# Reshaping a nanobody against a glutaredoxin domain

The target was a glutaredoxin domain-containing protein from Eubacteriales. Its binding site spanned a helix face, neighbouring strands and nearby loops, mixing hydrophobic side chains with many charged ones, mostly acidic.

Target sequence: MKVIMYGTLICEDCVEALKVLEEKKIDVDFRDFNEKTENIKGFLKYRDELAMFDEIKKENKIGIPCFVLEDETITLDVEEVMKKAECE

Starting nanobody: QVQLVESGGGLVQAGGSLRLSCAASRSSIRGRRVGWYRQAPGKQRELVADIGITGITDYADSVKGRFTIARDNAKNTAYLQMNSLKPEDTAVYYCNARKFSSSSEELWGQGTQVTVSS

A model of the two together, with the target as the first chain:
Amino acid sequence: MKVIMYGTLICEDCVEALKVLEEKKIDVDFRDFNEKTENIKGFLKYRDELAMFDEIKKENKIGIPCFVLEDETITLDVEEVMKKAECE
Amino acid sequence: QVQLVESGGGLVQAGGSLRLSCAASRSSIRGRRVGWYRQAPGKQRELVADIGITGITDYADSVKGRFTIARDNAKNTAYLQMNSLKPEDTAVYYCNARKFSSSSEELWGQGTQVTVSS
Repeated sequence: MKVIMYGTLICEDCVEALKVLEEKKIDVDFRDFNEKTENIKGFLKYRDELAMFDEIKKENKIGIPCFVLEDETITLDVEEVMKKAECE
Repeated sequence: QVQLVESGGGLVQAGGSLRLSCAASRSSIRGRRVGWYRQAPGKQRELVADIGITGITDYADSVKGRFTIARDNAKNTAYLQMNSLKPEDTAVYYCNARKFSSSSEELWGQGTQVTVSS
């Protein structure tokens, strides 16, 4: 199973999530904001359009780590990612 | 241009040790996964050891307990410590660095020969 993760290594939540996924041998396509602006734009496509980010914006949070699964499910919960990986 | 350079190979007697280095230039390994692969004559290239962005390691069963992969992001270098070497470990060893982003490219070194005599 491959999962896309948007985030940055400056963010402690992103580092912890990436470590958990690497420990579980989950193939993570890390879309690092520090690498290039296309990764930020890719994330903002979701953050600007999806209602799931409405409360995050009200709280002045970024909304990372953000995961996009192979079935195009979008979640901020690394536990959901791990549960889907266990079913494969 | 980004380049990976392996070093530390050579001839060693069975039971001996070698430390391979994989030095990167003009690009950082910090955001990349690094793997060591080996290829013996007439065989397919196989993964020997892998180290993730966060330092999580994985090893082929044939080298577990004998080989250790490490990374030093400050020196832009990865290492493969090979202990208790066997003639079966004889191969050309390659390092590889990769990202999983859509724009990422796979980087390979030229390889370093390891020969283990009995």

Numbering runs sequentially along each chain, not by an antibody scheme. At the start, the binder's CDR2 loop laid I53, T54 and I56 against the target helix. In CDR1, R33 paired with target E22, while in CDR3, K99 paired with target E35 and F100 rested on target D27 and D29.

Nothing was measured in a lab: every structure and outcome here was computed. Each mutant was made from the running best, initially the starting nanobody.

## Mutant 1: G52E + G55R

G52E + G55R was expected to weaken binding. Both CDR2 glycines had only grazed target E22, and the mutant could not be placed reliably on the target. Long side chains may have crowded the loop or restricted its backbone, though neither replacement was tested alone.

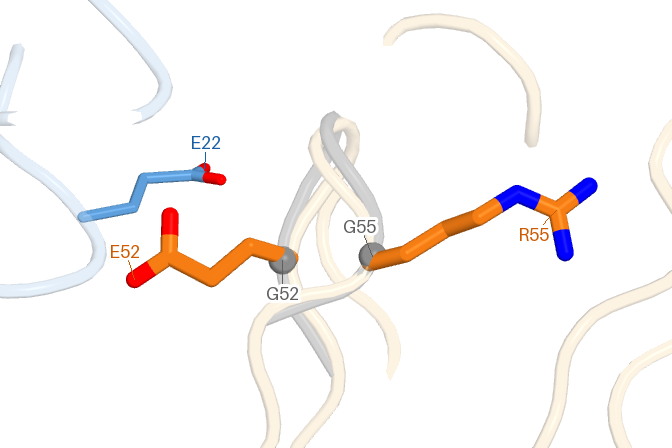
G52E + G55R overlaid on the earlier pose near target E22, with old side chains gray, new ones orange and target residues blue. Here and below, any dashes link polar atoms that lie close in one sampled model; the text counts only contacts that most of the models share.

## Mutant 2: I56D

With I56D included, the binder was predicted to underperform the running best. The isoleucine had leaned on target K19, E22 and E23, and no convincing complex emerged with aspartate. A negative charge beside those glutamates was probably unwelcome.

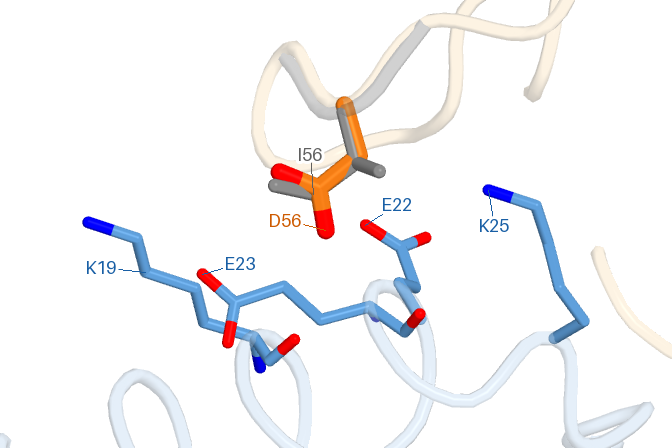
I56D overlaid on the earlier pose, with target K19, E22, E23 and K25.

## Mutant 3: T57L + S101N

T57L + S101N weakened predicted binding. Neither T57 in CDR2 nor S101 in CDR3 had touched the target consistently, and the mutant's placement was uncertain, so the contacts did not explain the loss.

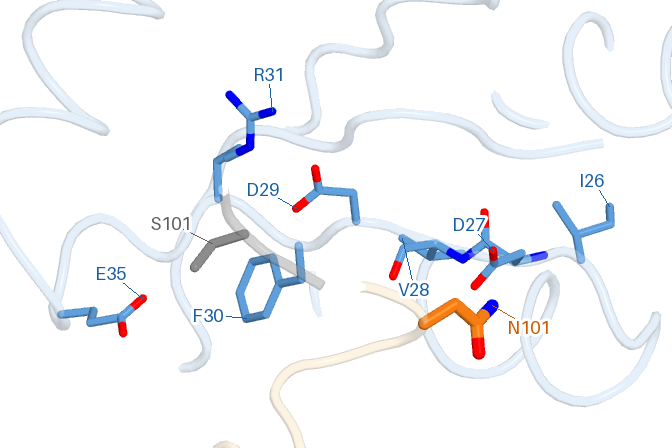
S101N overlaid on the earlier pose, near target D27, V28 and D29.

## Mutant 4: T54M

Given T54M, the mutant was expected to fall short of the running best. This CDR2 threonine had nestled against target L18, K19 and E22, hydrogen bonding to E22 through both backbone and side chain. Methionine gave no dependable pose, plausibly because it is longer and lacks the hydroxyl.

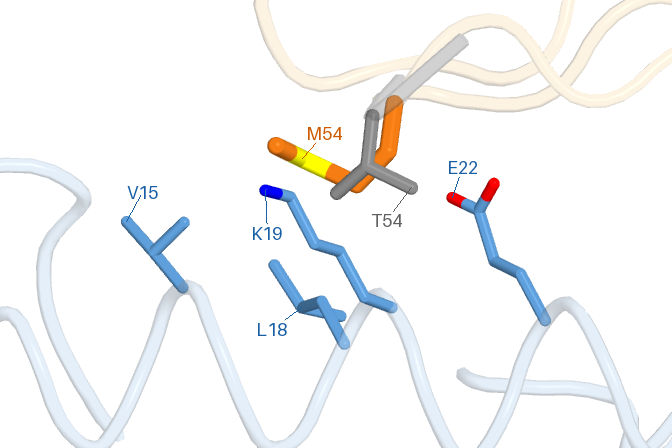
T54M beside target V15, L18, K19 and E22.

## Mutant 5: T57R

After T57R, predicted affinity stayed about level with the running best. Neither side chain engaged the target steadily, so the added charge found no partner, and neighbouring binder I56 lost its packing against target E22. The starting design remained the running best.

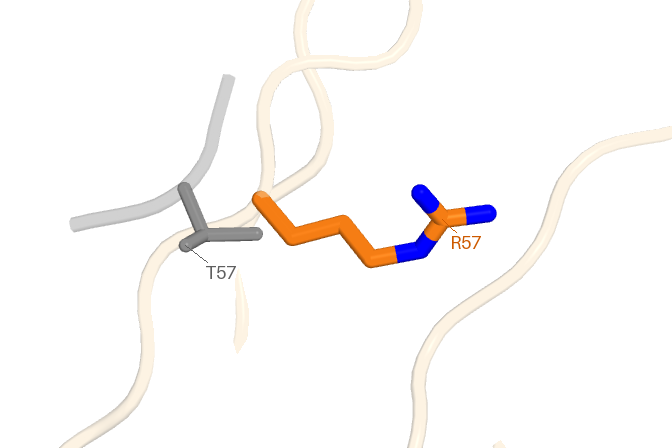
T57R, with no target residue close enough to draw.

## Mutant 6: G52R + I53M

Per the model, G52R + I53M moved binding downward. Binder I53 had sat against target L18 and F30, with G52 just brushing target E22, and the mutant had no trustworthy pose. Either added bulk at 52 or altered shape at 53 could have disturbed CDR2.

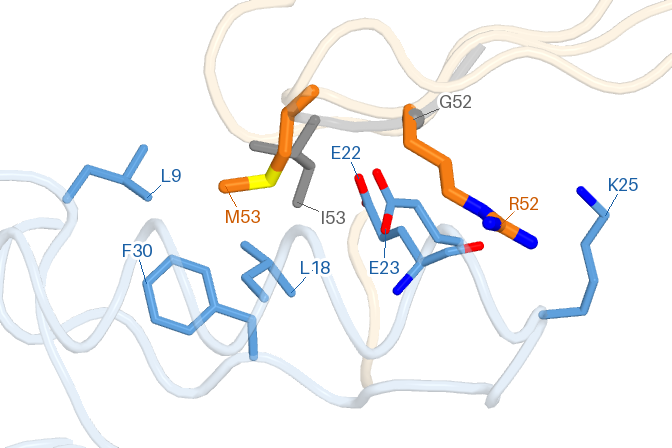
G52R + I53M overlaid on the earlier pose, near target L9, L18, E22 and F30.

## Mutant 7: G31N

G31N was expected to improve binding greatly. Where the CDR1 glycine had made no lasting contact, asparagine packed against target F30 and hydrogen bonded to target D32. Its neutral amide likely suited this spot because it can lie against a ring while donating to a carboxylate. This mutant became the running best.

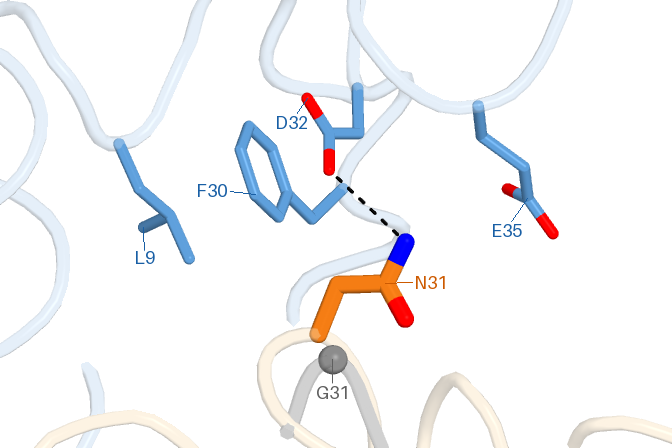
G31N beside target L9, F30, D32 and E35.

## Mutant 8: S102N

With S102N included, the binder was predicted to track the running best closely. CDR3's S102 had by now formed hydrogen bonds to target D27, which asparagine gave up. Binder F100 also left target D27 and V28, while binder R33 traded its salt bridge with target E22 for a hydrogen bond to the backbone of target V28. The rearrangement apparently cost little overall, but serine stayed.

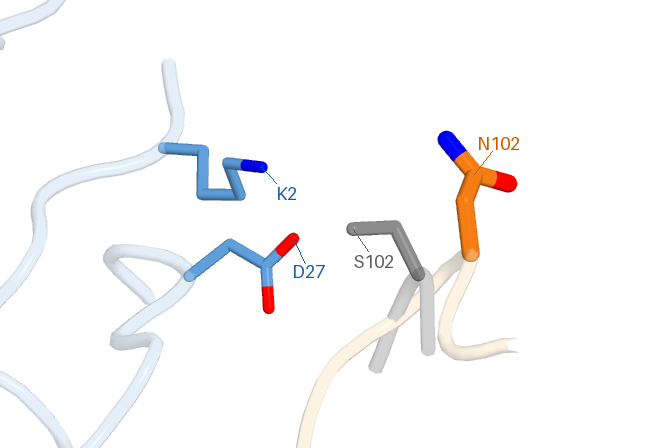
S102N near target K2 and D27.

## Mutant 9: I53A

I53A sharply weakened predicted binding. In the running best, this isoleucine covered target L9, L18 and F30, and its backbone hydrogen bonded to target E22. With alanine, no reliable complex was found. A methyl group was probably too small to fill that hydrophobic patch.

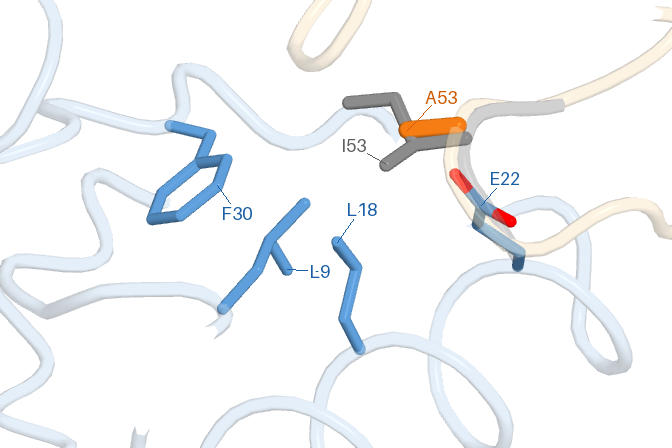
I53A among target L9, L18, E22 and F30.

## Mutant 10: I56V + S101R

Given I56V + S101R, the mutant was expected to surpass the running best. Valine kept CDR2 against target E22 and E23 but no longer reached target K19. In CDR3, arginine retained the backbone hydrogen bond that serine had been making to target D27 and added packing against that residue. Positive charge may have suited the acidic strand, but neither replacement could be credited separately. Both joined G31N in the running best.

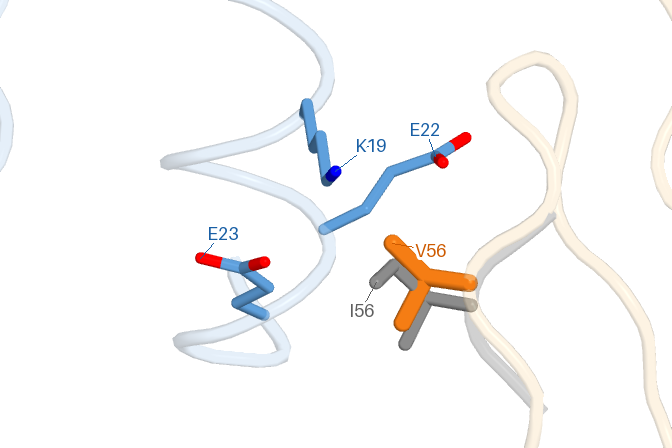
I56V beside target K19, E22 and E23.

## Mutant 11: R33G + F100A

After R33G + F100A, the binder showed a loss in predicted affinity. Glycine removed the salt bridge to target E22. Phenylalanine had spread across target K2, D27, V28 and D29, whereas alanine reached only D29. A new hydrogen bond from binder K99 to the backbone of target F30, and a salt bridge from binder E105 to target K36, apparently failed to compensate.

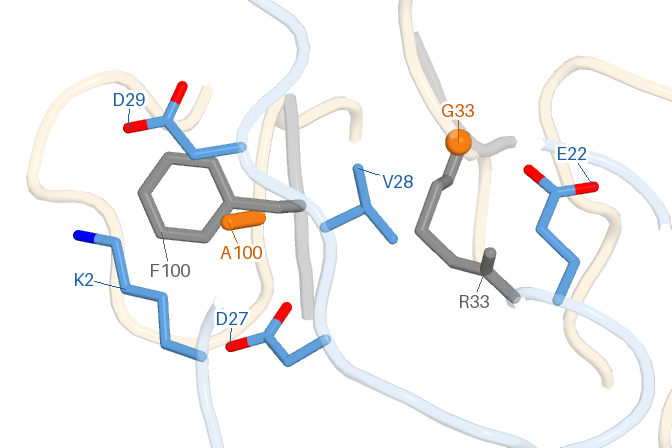
R33G + F100A with target K2, E22, D27, V28 and D29.

## Mutant 12: G55F + K99E

Per the model, G55F + K99E lowered binding. Position 55 still only skimmed target E22, while position 99 lost its salt bridge to target E35 and scarcely met target V28. Binder N31 gained packing on target E35, but both it and binder I53 came away from target F30. Reversing a charge near an acidic loop was a plausible cause, although G55F may have contributed.

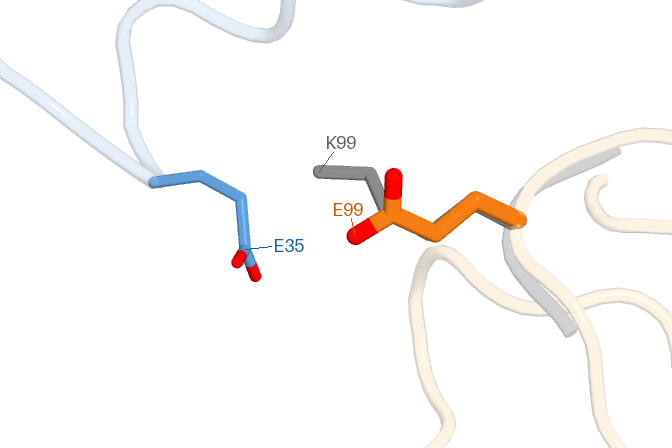
K99E near target E35.

## Mutant 13: R33Y

R33Y was expected to leave binding about as it was. Tyrosine replaced the salt bridge to target E22 with a hydrogen bond and packing, suggesting that this CDR1 position did not require a charge. Binder K99 gained a hydrogen bond to the backbone of target F30, while binder F100 and R101 lost packing on target V28 and D27, respectively. Arginine was retained.

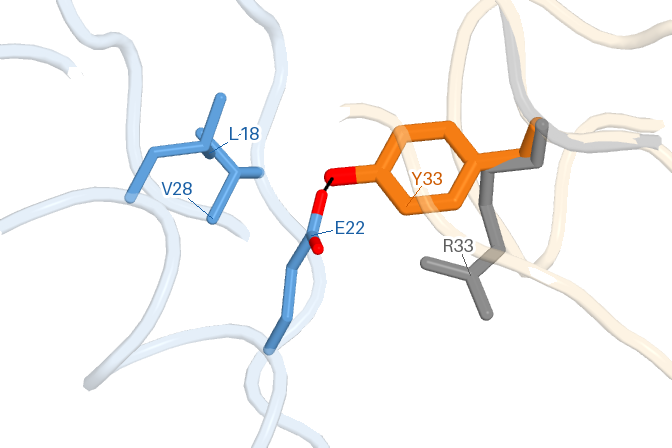
R33Y beside target L18, E22 and V28.

## Mutant 14: R32N

With R32N included, predicted binding remained close to the running best. This CDR1 arginine had made only glancing contact with target E35, so there was probably little to lose. Asparagine found no steady partner, and binder N31 lost a hydrogen bond to target E35. The replacement was not kept.

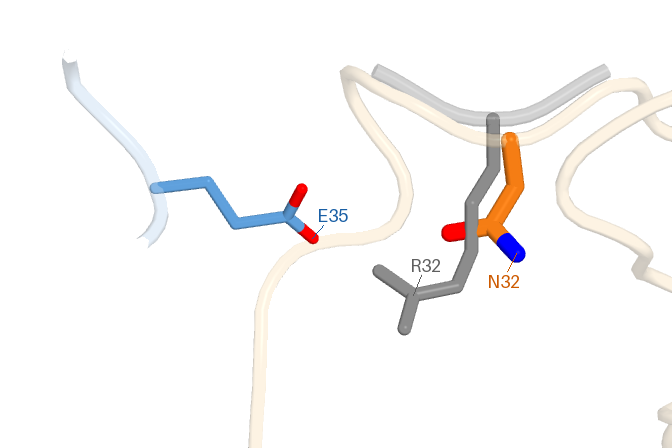
R32N near target E35.

## Mutant 15: N31D + G52D

N31D + G52D greatly weakened modelled binding. Binder N31 had packed against target F30 and D32 and hydrogen bonded to target D32 and E35, while binder G52 lay just within reach of target E22. The mutant could not be positioned with confidence. Both replacements put negative charge near target carboxylates, making repulsion a likely explanation, and aspartate also lacks asparagine's donor group.

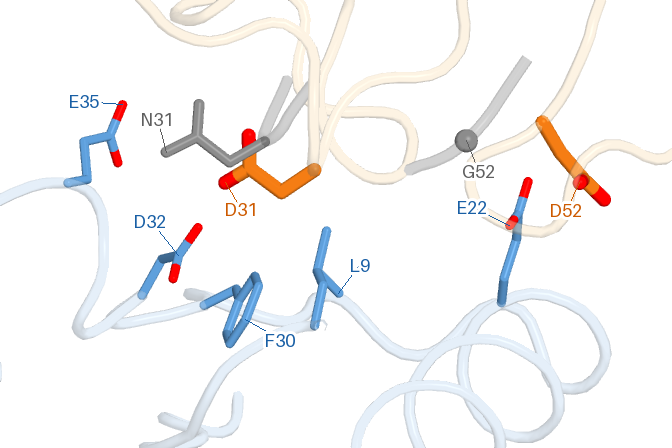
N31D + G52D with target L9, E22, F30, D32 and E35.

## Mutant 16: V34L

Given V34L, the mutant was expected to roughly equal the running best. Neither valine nor leucine at this CDR1 position made sustained contact with the target, which fit the neutral result. Valine stayed.

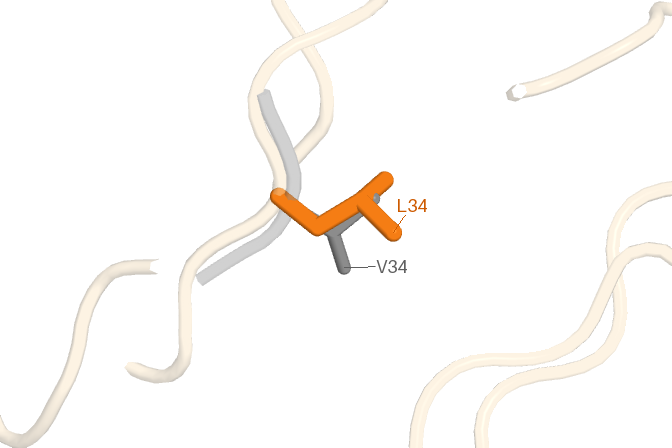
V34L, with no target residue near enough to show.

## Mutant 17: N31K + D58W

After N31K + D58W, predicted affinity fell steeply. The replacements removed both the amide that bonded to target D32 and E35 and a CDR2 aspartate that formed a salt bridge with target K25. No credible pose remained. Lysine may have been too long for position 31 despite its complementary charge, but the tryptophan could equally have been responsible.

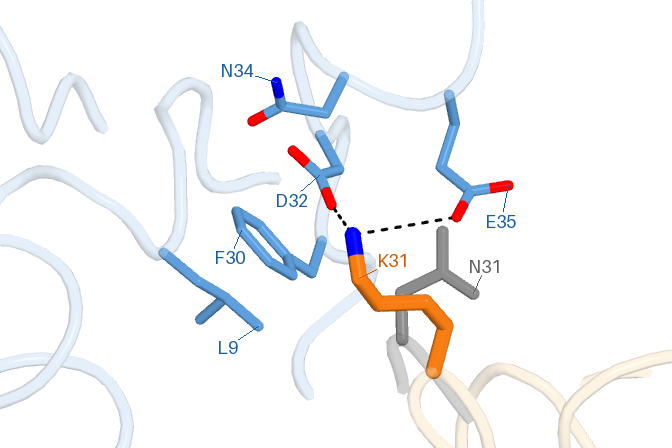
N31K among target L9, F30, D32, N34 and E35.

## Mutant 18: I53M

Per the model, I53M on its own reduced binding. Methionine kept the packing on target L18 and F30 and the backbone hydrogen bond to target E22, but lost target L9. Binder N31 also lost its packing on target F30 and its hydrogen bond to target D32. Together with I53A, this suggested that the patch favored isoleucine's size and branched shape, beyond hydrophobicity alone.

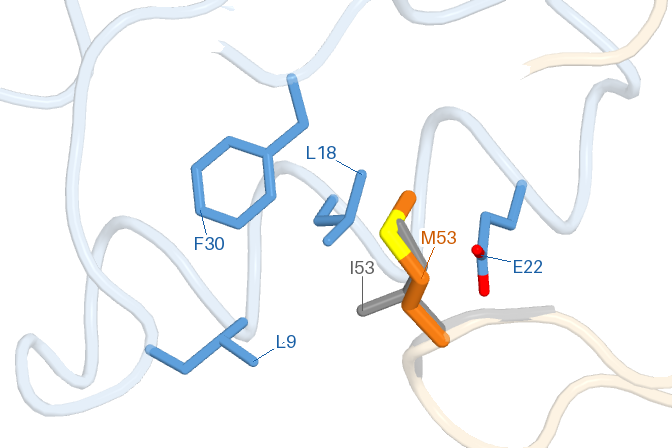
I53M among target L9, L18, E22 and F30.

## The final design

The overall best was mutant 10, carrying G31N + I56V + S101R. It was predicted to bind far better than the start, with moderate confidence in the modelled interface.

Final sequence: QVQLVESGGGLVQAGGSLRLSCAASRSSIRNRRVGWYRQAPGKQRELVADIGITGVTDYADSVKGRFTIARDNAKNTAYLQMNSLKPEDTAVYYCNARKFRSSSEELWGQGTQVTVSS

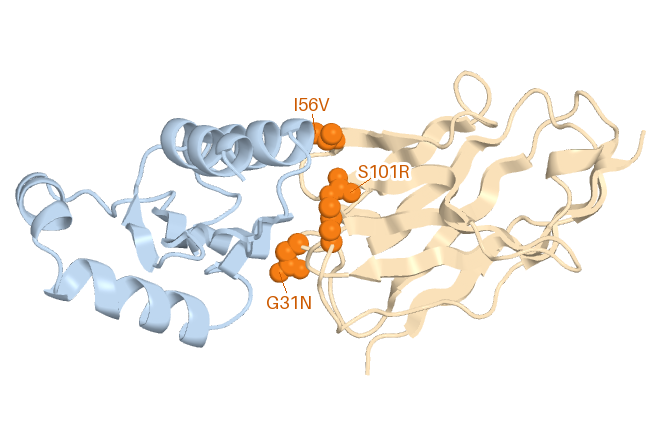
The final complex, with the target pale blue, the binder pale orange and side chains that differ from the start as orange spheres.

## What this target wants

The predictions favored a branched hydrophobic anchor with polar contacts around it. Binder I53 supplied the anchor on target L9, L18 and F30, beside T54, whose small side chain offered a hydroxyl to target E22. Asparagine at binder position 31, the only single replacement to improve predicted binding, provided a neutral donor for target D32 and E35.

Around that core, the favored design had a compact nonpolar residue at 56 against the helix, and an aromatic F100 with R101 along the strand bearing target D27. Binder R30, R33 and K99 paired with target D32, E22 and E35, respectively, and binder D58 with target K25. Not every polar contact appeared essential, since R33Y and S102N were tolerated.

The predictions argued against shrinking or unbranching I53, putting methionine at 54, or placing an acid at 56. Paired replacements also cautioned, less directly, against acids at 31, 52 and 99, bulk at G52 and G55, stripping the side chains from R33 and F100, and combining lysine at 31 with tryptophan at 58.